# Mutating a nanobody against an ArsD family protein

The target was an ArsD family arsenic metallochaperone from Betaproteobacteria. The site was a stretch of short helices and adjoining loops, where hydrophobic side chains lay beside several acidic ones.

Target sequence: MRNIQIFELSQGGSGAVADESMADFAADVAWAIGQGAHIERFGFAEQPDEFARNTVVEDFVERSGYDALPLALVDGELAVAGRHPTRSELARWAGLAQPIPAGGCCSGGHCG

Starting nanobody: QVQLVESGGGLVQPGGSLRLSCAASGFTFSIQYMNWVRQPPGKGLEWVSGIIGSSALITYADSVEGRFTIIRDNDKKMVYLQMTSLKTEDTAVYYCARYLGRRLLGRFKHEGQGTQVTVSS

Modelled complex:
């Protein structure tokens, strides 16, 4: 089971207006955790000391600045920078099965 | 050589306004998390406000929120602190500071001489 850590500017709640992409990512994380993934999220605004304790994160932000967040680490190694991982990336790292759409086929009979 | 030069302090009555400036050189300013800290008479350093390179994240101490505004200009390598509704409790030497992460154990350390703000009736 891989450990997934997400480092971002803020975990939300500051700045008044909820971002739809943040809500979508929160749903993806909740889904993955509900499937058994081990995911931790750290916001710089809320938990700056967690950034300071992680040498991979601190070396990255020293070179690239805090505007290069979010970062995703898998077993302590940088996997994604500058965006949130997708649901399929989270599932892949956590060893979860991807949902396959019911029916699966487009109009016109193409499958697979 | 890193240099941070604060200016704009002075004597002001309660309720007044001041704008502090910080001129920076000797480091990659545009990516650095920049902060204002202050030292009231006879006390240690107190964090006031911080701003990341793009200004997308801005934070304030509870005691100044709604009264102070931090601004940066990456082209001019300047950080500003617009202070309004000043109180006697705001009397301090004000410093701008870089956040250096684990190099300073997550603590702010001033590098300039600061600028004195005195709020007195």
């Amino acid at each position: 089971m891989r450990n997934i850590q997400i480092f971002e500017l803020s975990q939300g709640g500051s700045g008044a207006v909820a971002d739809e992409s943040m809500a979508d990512f929160a749903a993806d994380v909740a889904w993955a955790i509900g499937q058994g993934a081990h995911i931790e999220r750290f916001g710089f605004a809320e938990q700056p000391d967690e950034f300071a304790r992680n040498t991979v994160v601190e070396d990255f932000v020293e070179r690239s600045g805090y505007d290069a967040l979010p970062l995703a680490l898998v077993d302590g190694e940088l996997a994604v920078a500058g965006r949130h991982p997708t649901r399929s990336e989270l599932a892949r790292w956590a060893g979860l099965a991807q949902p396959i759409p019911a029916g699966g086929c487009c109009s016109g009979g193409h499958c697979g | 050589q890193v240099q941070l030069v604060e200016s704009g302090g002075g004597l002001v009555q309660p309720g007044g306004s001041l704008r502090l400036s910080c001129a920076a050189s000797g480091f990659t300013f545009s990516i650095q998390y920049m902060n204002w800290v202050r030292q009231p008479p006879g006390k240690g350093l107190e964090w006031v406000s911080g701003i990341i390179g793009s200004s997308a994240l801005i934070t304030y101490a509870d005691s100044v929120e709604g009264r102070f505004t931090i601004i940066r200009d990456n082209d001019k390598k300047m950080v500003y602190l617009q202070m309004t509704s000043l109180k006697t409790e705001d009397t301090a030497v004000y410093y701008c500071a870089r956040y250096l992460g684990r190099r300073l154990l997550g603590r702010f350390k001033h590098e300039g001489q600061g600028t004195q703000v005195t709020v007195s009736s």

Every structure here was computed, and every outcome came from comparing modelled interfaces, with nothing measured. Numbering runs sequentially along each chain, not by an antibody scheme.

At the start, the binder's Y33 in CDR1 and Y99 in CDR3 both rested on target F44 and Y66. In CDR2, I52 lay against target L9, Y66 and D67, G53 and S54 hydrogen-bonded to D67, and L57 met target A45. The binder's R102 and R103 formed salt bridges with target D59 and E62, respectively. Each mutant was built from, and compared with, the best nanobody so far, called the working design.

Mutant 1. Y33→F + A56→E + G101→P was predicted to weaken binding greatly. Binder Y33 had lain on target F44 and Y66, while A56 had grazed target D67 and G101 had grazed A52 and E58. The mutant had no reliable pose. A carboxylate near D67 or a proline stiffening CDR3 could have been responsible, but the effects could not be separated.

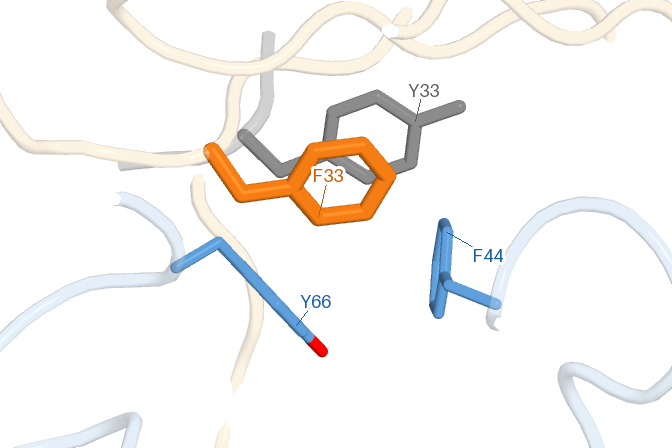
Binder Y33→F beside target F44 and Y66, with the old side chain gray, the new one orange and target residues blue. These views use one predicted model apiece and draw its polar contacts as dashes; a bond that most other predictions lack is treated as absent in the text.

Mutant 2. Y33→F + G53→R + Y99→L gave a large predicted loss. Both tyrosines facing target F44 and Y66 were replaced, along with the glycine whose backbone had bonded to target D67. Arginine may have been hard to fit into that turn, although the complex was too uncertain to show it.

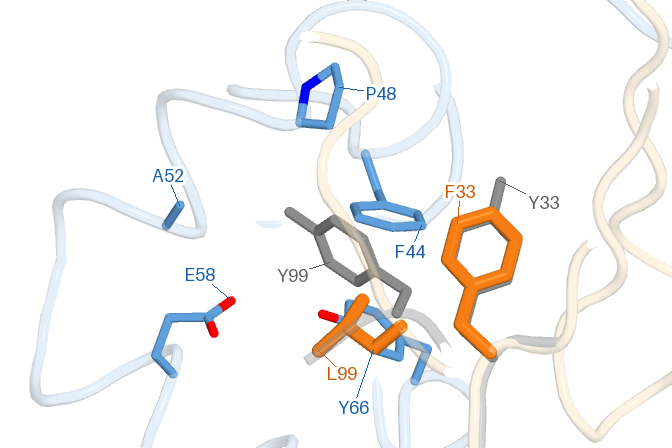
Y99→L and Y33→F laid onto the earlier pose, near target F44, P48, A52, E58 and Y66.

Mutant 3. With I52→M + Y99→F, predicted affinity was far lower. The branched side chain against target L9, Y66 and D67 became a flexible one, and the binder's ring at 99 lost its hydroxyl. Both changes were chemically conservative, yet no dependable pose remained, and the old contacts did not say why.

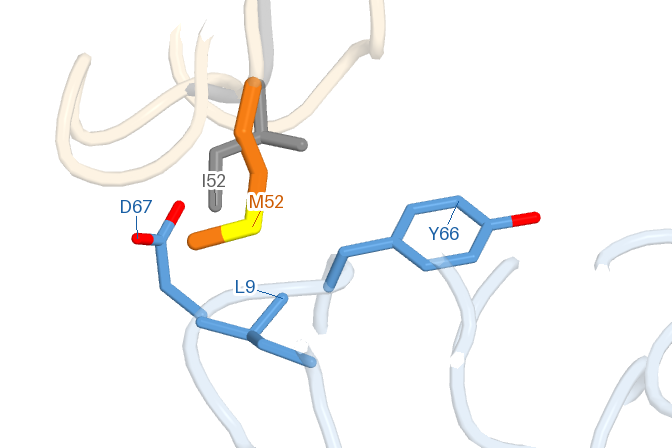
I52→M laid onto the earlier pose, near target L9, Y66 and D67.

Mutant 4. S54→D + Y99→H + R102→S was predicted to destabilize the complex severely. Binder S54 had hydrogen-bonded to target D67, Y99 had covered F44 and Y66, and R102 had engaged T55, E58 and D59. The new contacts could not be established. Adding a negative charge while removing a positive one probably suited this acidic surface poorly.

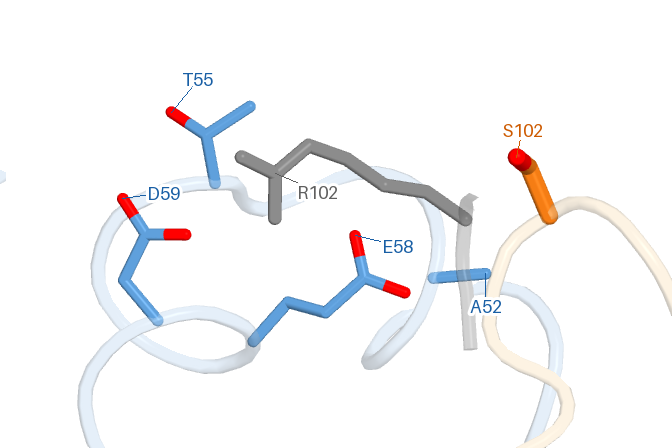
R102→S with target A52, T55, E58 and D59.

Mutant 5. For L57→Y + Y99→V, the predicted loss was large, and the binder could not be placed with confidence. A bulky ring replaced the leucine on target A45, and a short valine replaced the tyrosine on target F44 and Y66. Crowding at one spot and a gap at the other were both plausible.

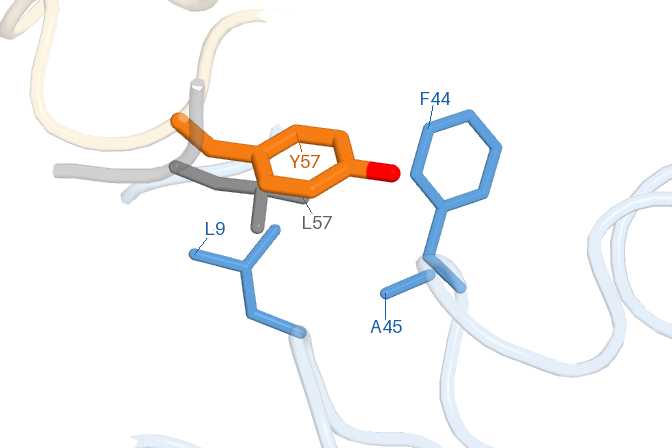
L57→Y beside target L9, F44 and A45.

Mutant 6. Y33→I + I52→G + S54→G lowered predicted affinity sharply and left no trustworthy pose. The binder gave up its ring at 33, the isoleucine against target L9, Y66 and D67, and the serine hydroxyl bonded to D67. The new glycines may also have made CDR2 too flexible to hold its shape.

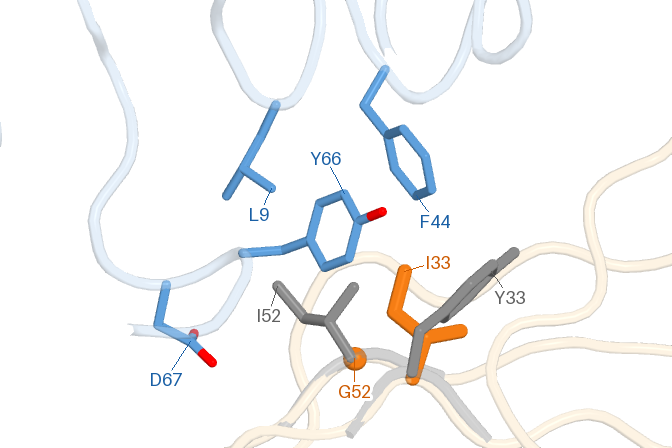
Y33→I and I52→G laid onto the earlier pose, near target L9, F44, Y66 and D67.

Mutant 7. L100→P + R102→G + R103→Y was predicted to weaken binding. The salt bridges to target D59 and E62 disappeared, and binder G102 held no lasting contact. Binder Y103 settled on target P48 and D49, while P100 only brushed E58 and Y66. The new packing apparently did not repay what was lost.

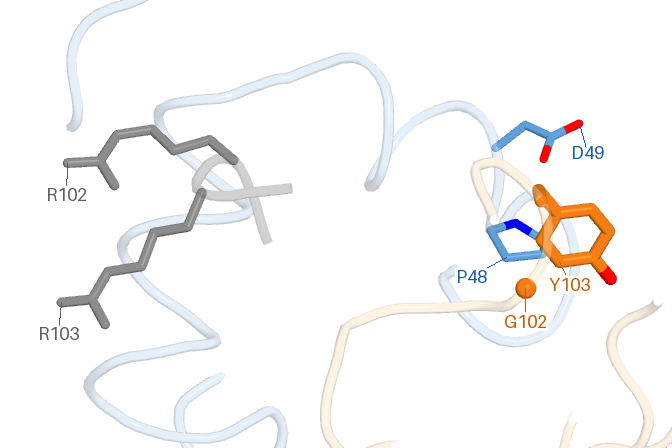
R102→G and R103→Y near target P48 and D49, with the old binder laid onto the new pose.

Mutant 8. With I31→K + R103→Y, predicted affinity was lower. Binder K31, like the isoleucine before it, merely skimmed target R63 through Y66. Binder Y103 found no steady partner to replace target E62. Elsewhere, binder L57 gained target L9, and I52 slipped off D67. No single change could be assigned the cost.

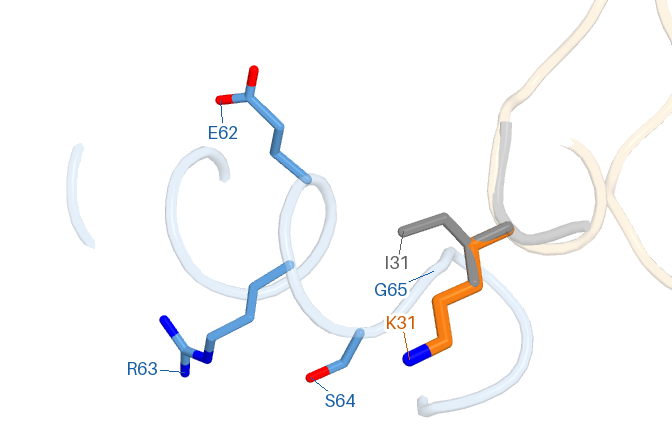
I31→K beside target E62, R63, S64 and G65.

Mutant 9. Y33→F + S55→G + R103→L was predicted to strengthen binding, and it became the working design. Binder F33 stayed on target F44 and Y66, while neither G55 nor L103 made a steady contact. The salt bridge from 103 was gone and the pose shifted: binder Q32 hydrogen-bonded to the backbone of target E62, Y99 moved from F44 and Y66 onto E62, L100 took up F44, and R102 left T55. The gain probably came from this rearrangement, though no one mutation could be credited.

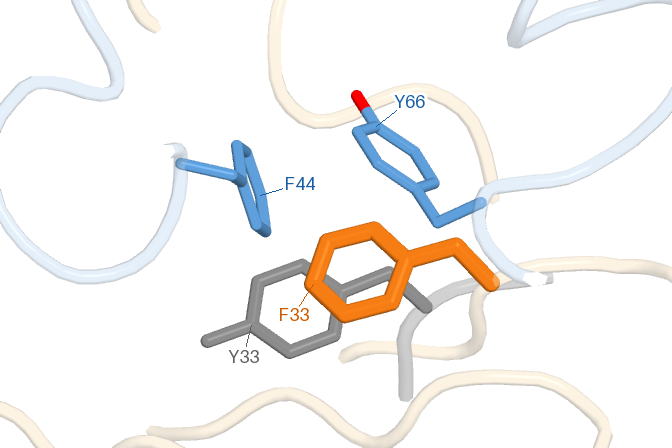
Y33→F with target F44 and Y66.

Mutant 10. Q32→N + I52→N + L104→R brought a large predicted loss, with no convincing pose. The shorter amide at 32 may have failed to reach the backbone of target E62. Polar groups also replaced the hydrocarbon that binder I52 had set against target L9 and Y66, and L104 against P48 and A52, which probably made those surfaces costlier to bury.

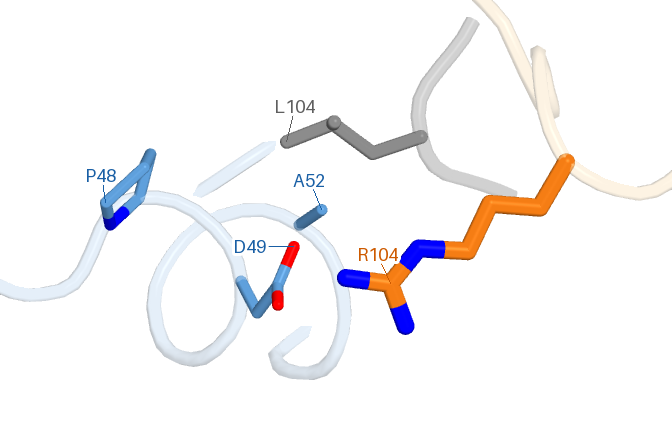
L104→R laid onto the earlier pose, near target P48, D49 and A52.

Mutant 11. L100→P + L104→I was predicted to destabilize the complex greatly. Binder L100 had pressed on target F44, whereas proline only grazed F44 and Y66. Binder I104 kept target P48 and A52 and added D49. The contacts therefore pointed toward position 100, although the changed branching at 104 could have contributed.

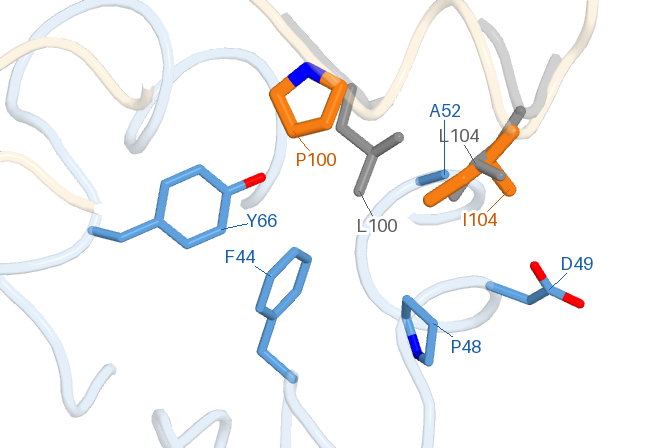
L104→I and L100→P with target F44, P48, D49, A52 and Y66.

Mutant 12. After I31→S + F33→N, predicted affinity was much lower and the binder's placement was uncertain. Binder I31 had leaned on target S64, and F33 on F44 and Y66. Small polar side chains presumably covered this patch poorly, with asparagine an unlikely partner for the aromatic rings.

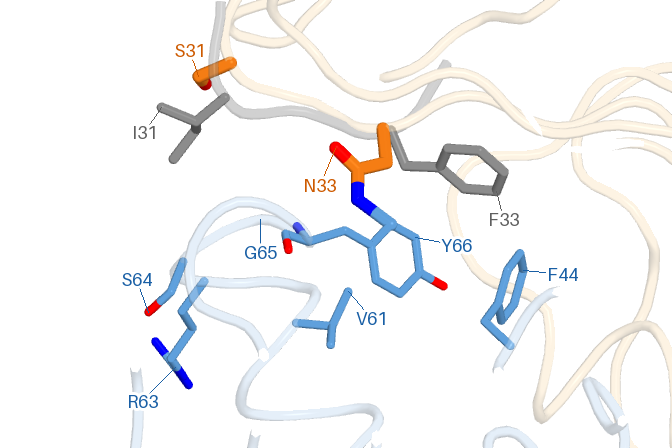
F33→N and I31→S with target F44, V61 and R63 through Y66.

Mutant 13. Q32→L + F33→L was predicted to stabilize the complex, and both mutations entered the working design. Binder position 32 exchanged its hydrogen bond for glancing contacts with target V61, E62, R63 and G65. Binder L33 kept target Y66 but released F44, which L57 and L100 covered. The leucines may have fitted more comfortably, but the contacts alone did not explain the gain.

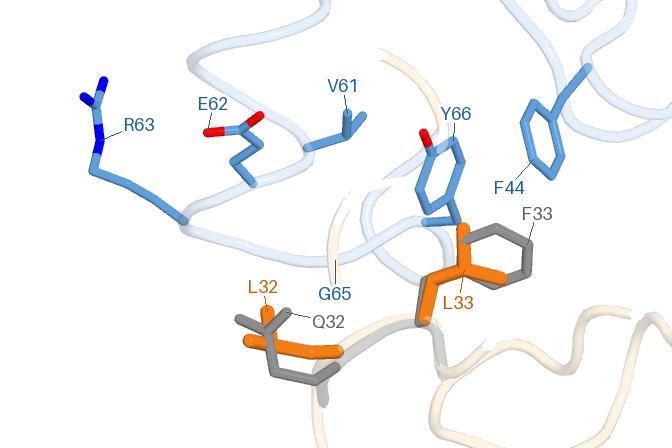
F33→L and Q32→L with target F44, V61, E62, R63, G65 and Y66.

Mutant 14. L104→S + L105→P produced a large predicted loss. Binder L104 had covered target P48, D49 and A52, with L105 also on A52, and neither replacement held a contact. The pose shifted, parting binder Y99 and R102 from target E62 and L100 from F44, although L33 gained F44 and R102 gained T55 and E58. The leucine pair seemed to anchor CDR3 on that helix.

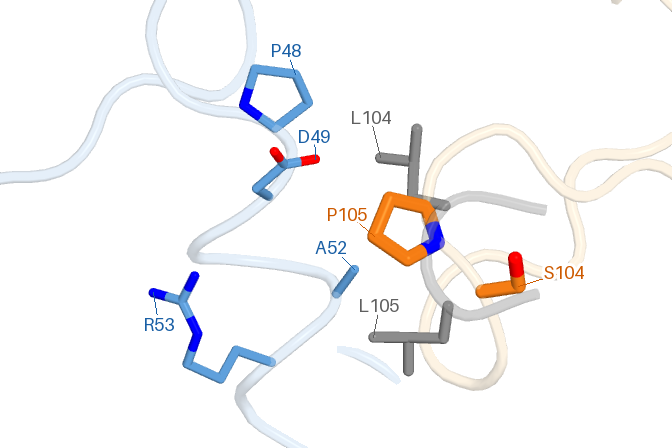
L104→S and L105→P beside target P48, D49, A52 and R53.

Mutant 15. L32→Q + L100→P + L104→I was predicted to weaken binding substantially. Binder Q32 recovered its bond to the backbone of target E62, while target E58 gained packing from Y99 and a salt bridge from R107. However, binder P100 lost target F44, and I104 retained only D49. The added polar contacts apparently could not replace hydrophobic packing.

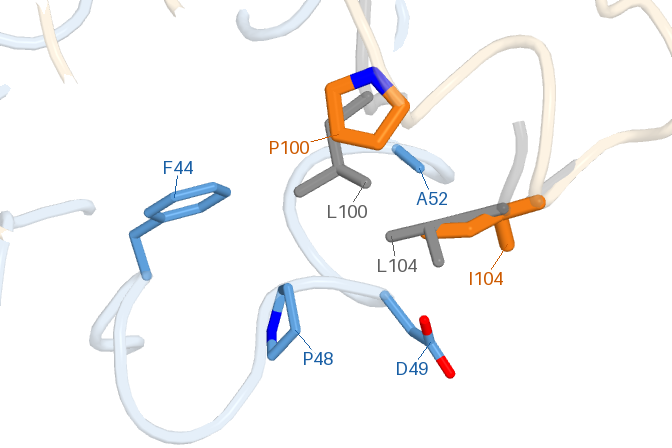
L104→I and L100→P with target F44, P48, D49 and A52.

Mutant 16. Y99→L + L100→F + L104→I left predicted affinity far lower. Binder L99 still met target E62, F100 kept F44 and added P48, and I104 held D49 and A52 but lost P48. Such modest changes did not account for so large a drop. Side-chain shape may have mattered here beyond hydrophobicity alone.

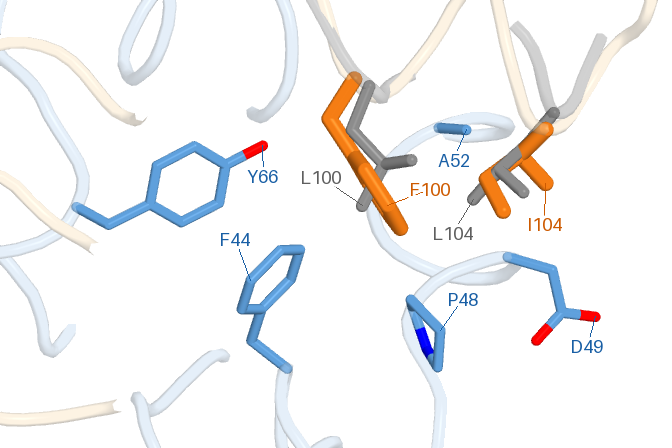
L104→I and L100→F with target F44, P48, D49, A52 and Y66.

Mutant 17. L57→A + G101→F was predicted to destabilize the complex heavily, and no clear pose emerged. Binder L57 had spanned target L9, F44 and A45, probably too wide a reach for alanine. Binder G101 had passed close to target A52 and E58, where a phenyl ring might have crowded the interface or bent the loop.

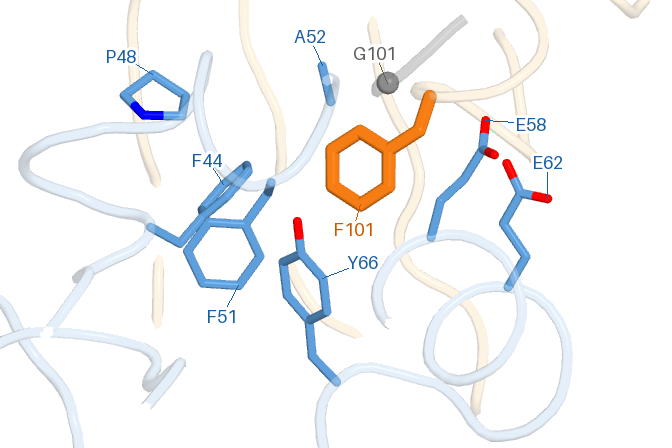
G101→F among target F44, P48, F51, A52, E58, E62 and Y66.

Mutant 18. With G53→R + L57→T + R102→L came a large predicted loss and an unresolved pose. In the working design, binder G53 bonded through its backbone to target D67, L57 covered L9, F44 and A45, and R102 formed a salt bridge with E62. Leucine could not supply that charge, and the other mutations may have disturbed the seating of CDR2.

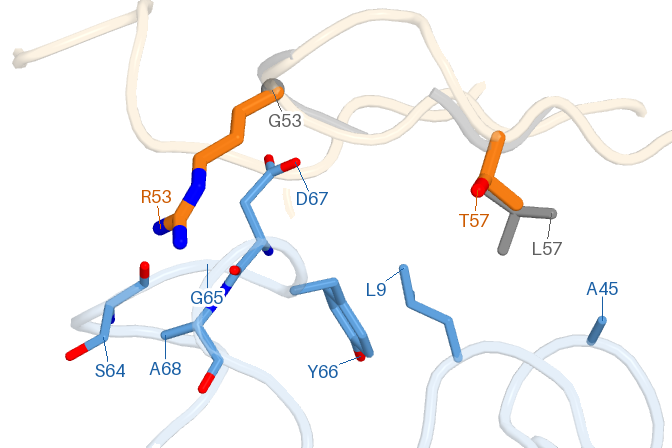
L57→T and G53→R laid onto the earlier pose, near target L9, A45 and S64 through A68.

Mutant 19. I31→K + L33→Y + L100→P was predicted to weaken binding greatly. Binder Y33 reached target F44 as well as Y66, but K31 only skimmed the region around S64, and P100 left F44. As the pose moved, binder Y99 lost target E62 and L104 lost A52. Restoring the ring at 33 seemingly could not offset the looser fit elsewhere.

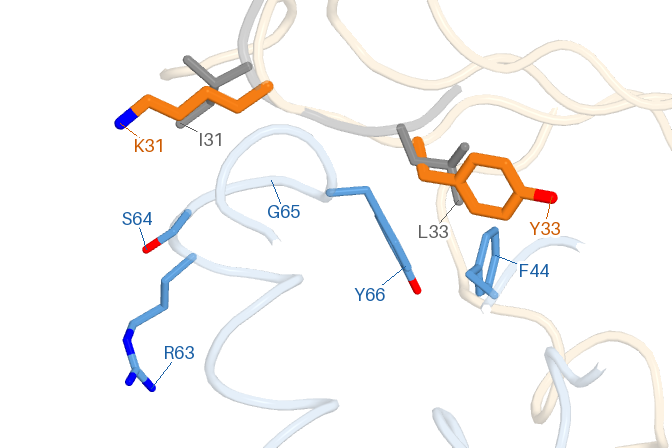
I31→K and L33→Y with target F44 and R63 through Y66.

The best design overall was mutant 13, which carried Q32→L + Y33→L + S55→G + R103→L relative to the start. Its predicted affinity was far higher than the starting nanobody's, and its interface was modelled with moderate confidence.

Final nanobody: QVQLVESGGGLVQPGGSLRLSCAASGFTFSILLMNWVRQPPGKGLEWVSGIIGSGALITYADSVEGRFTIIRDNDKKMVYLQMTSLKTEDTAVYYCARYLGRLLLGRFKHEGQGTQVTVSS

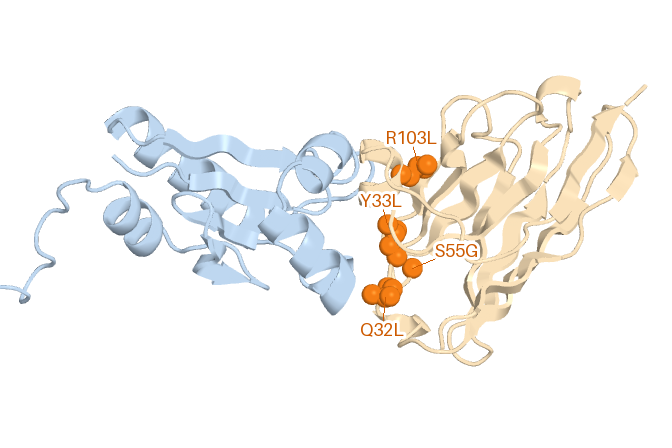
The whole final complex, with the target pale blue, the binder pale orange and side chains that differ from the start as orange spheres.

For this target, the predictions favored aliphatic side chains over the hydrophobic patch: binder L33 on target Y66, I52 on L9 and Y66, L57 across L9, F44 and A45, and L100 on F44. Binder L104 and L105 extended that cover to the target helix around A52, and I31 rested on target S64. At the acidic edge, they favored the binder's small G53 and S54 hydrogen-bonding to target D67, with Y99 and a positively charged R102 against target E62. An aromatic ring at binder position 33, a hydrogen bond from 32 and a charge at 103 were all dispensable.

The predictions disfavored binders with proline at 100, isoleucine at 104, polar or much smaller replacements for the hydrophobic anchors, bulky or rigid residues in place of G53 or G101, or acidic side chains near target D67. Because every mutant combined several mutations, each of these preferences remained an inference from the combinations tried.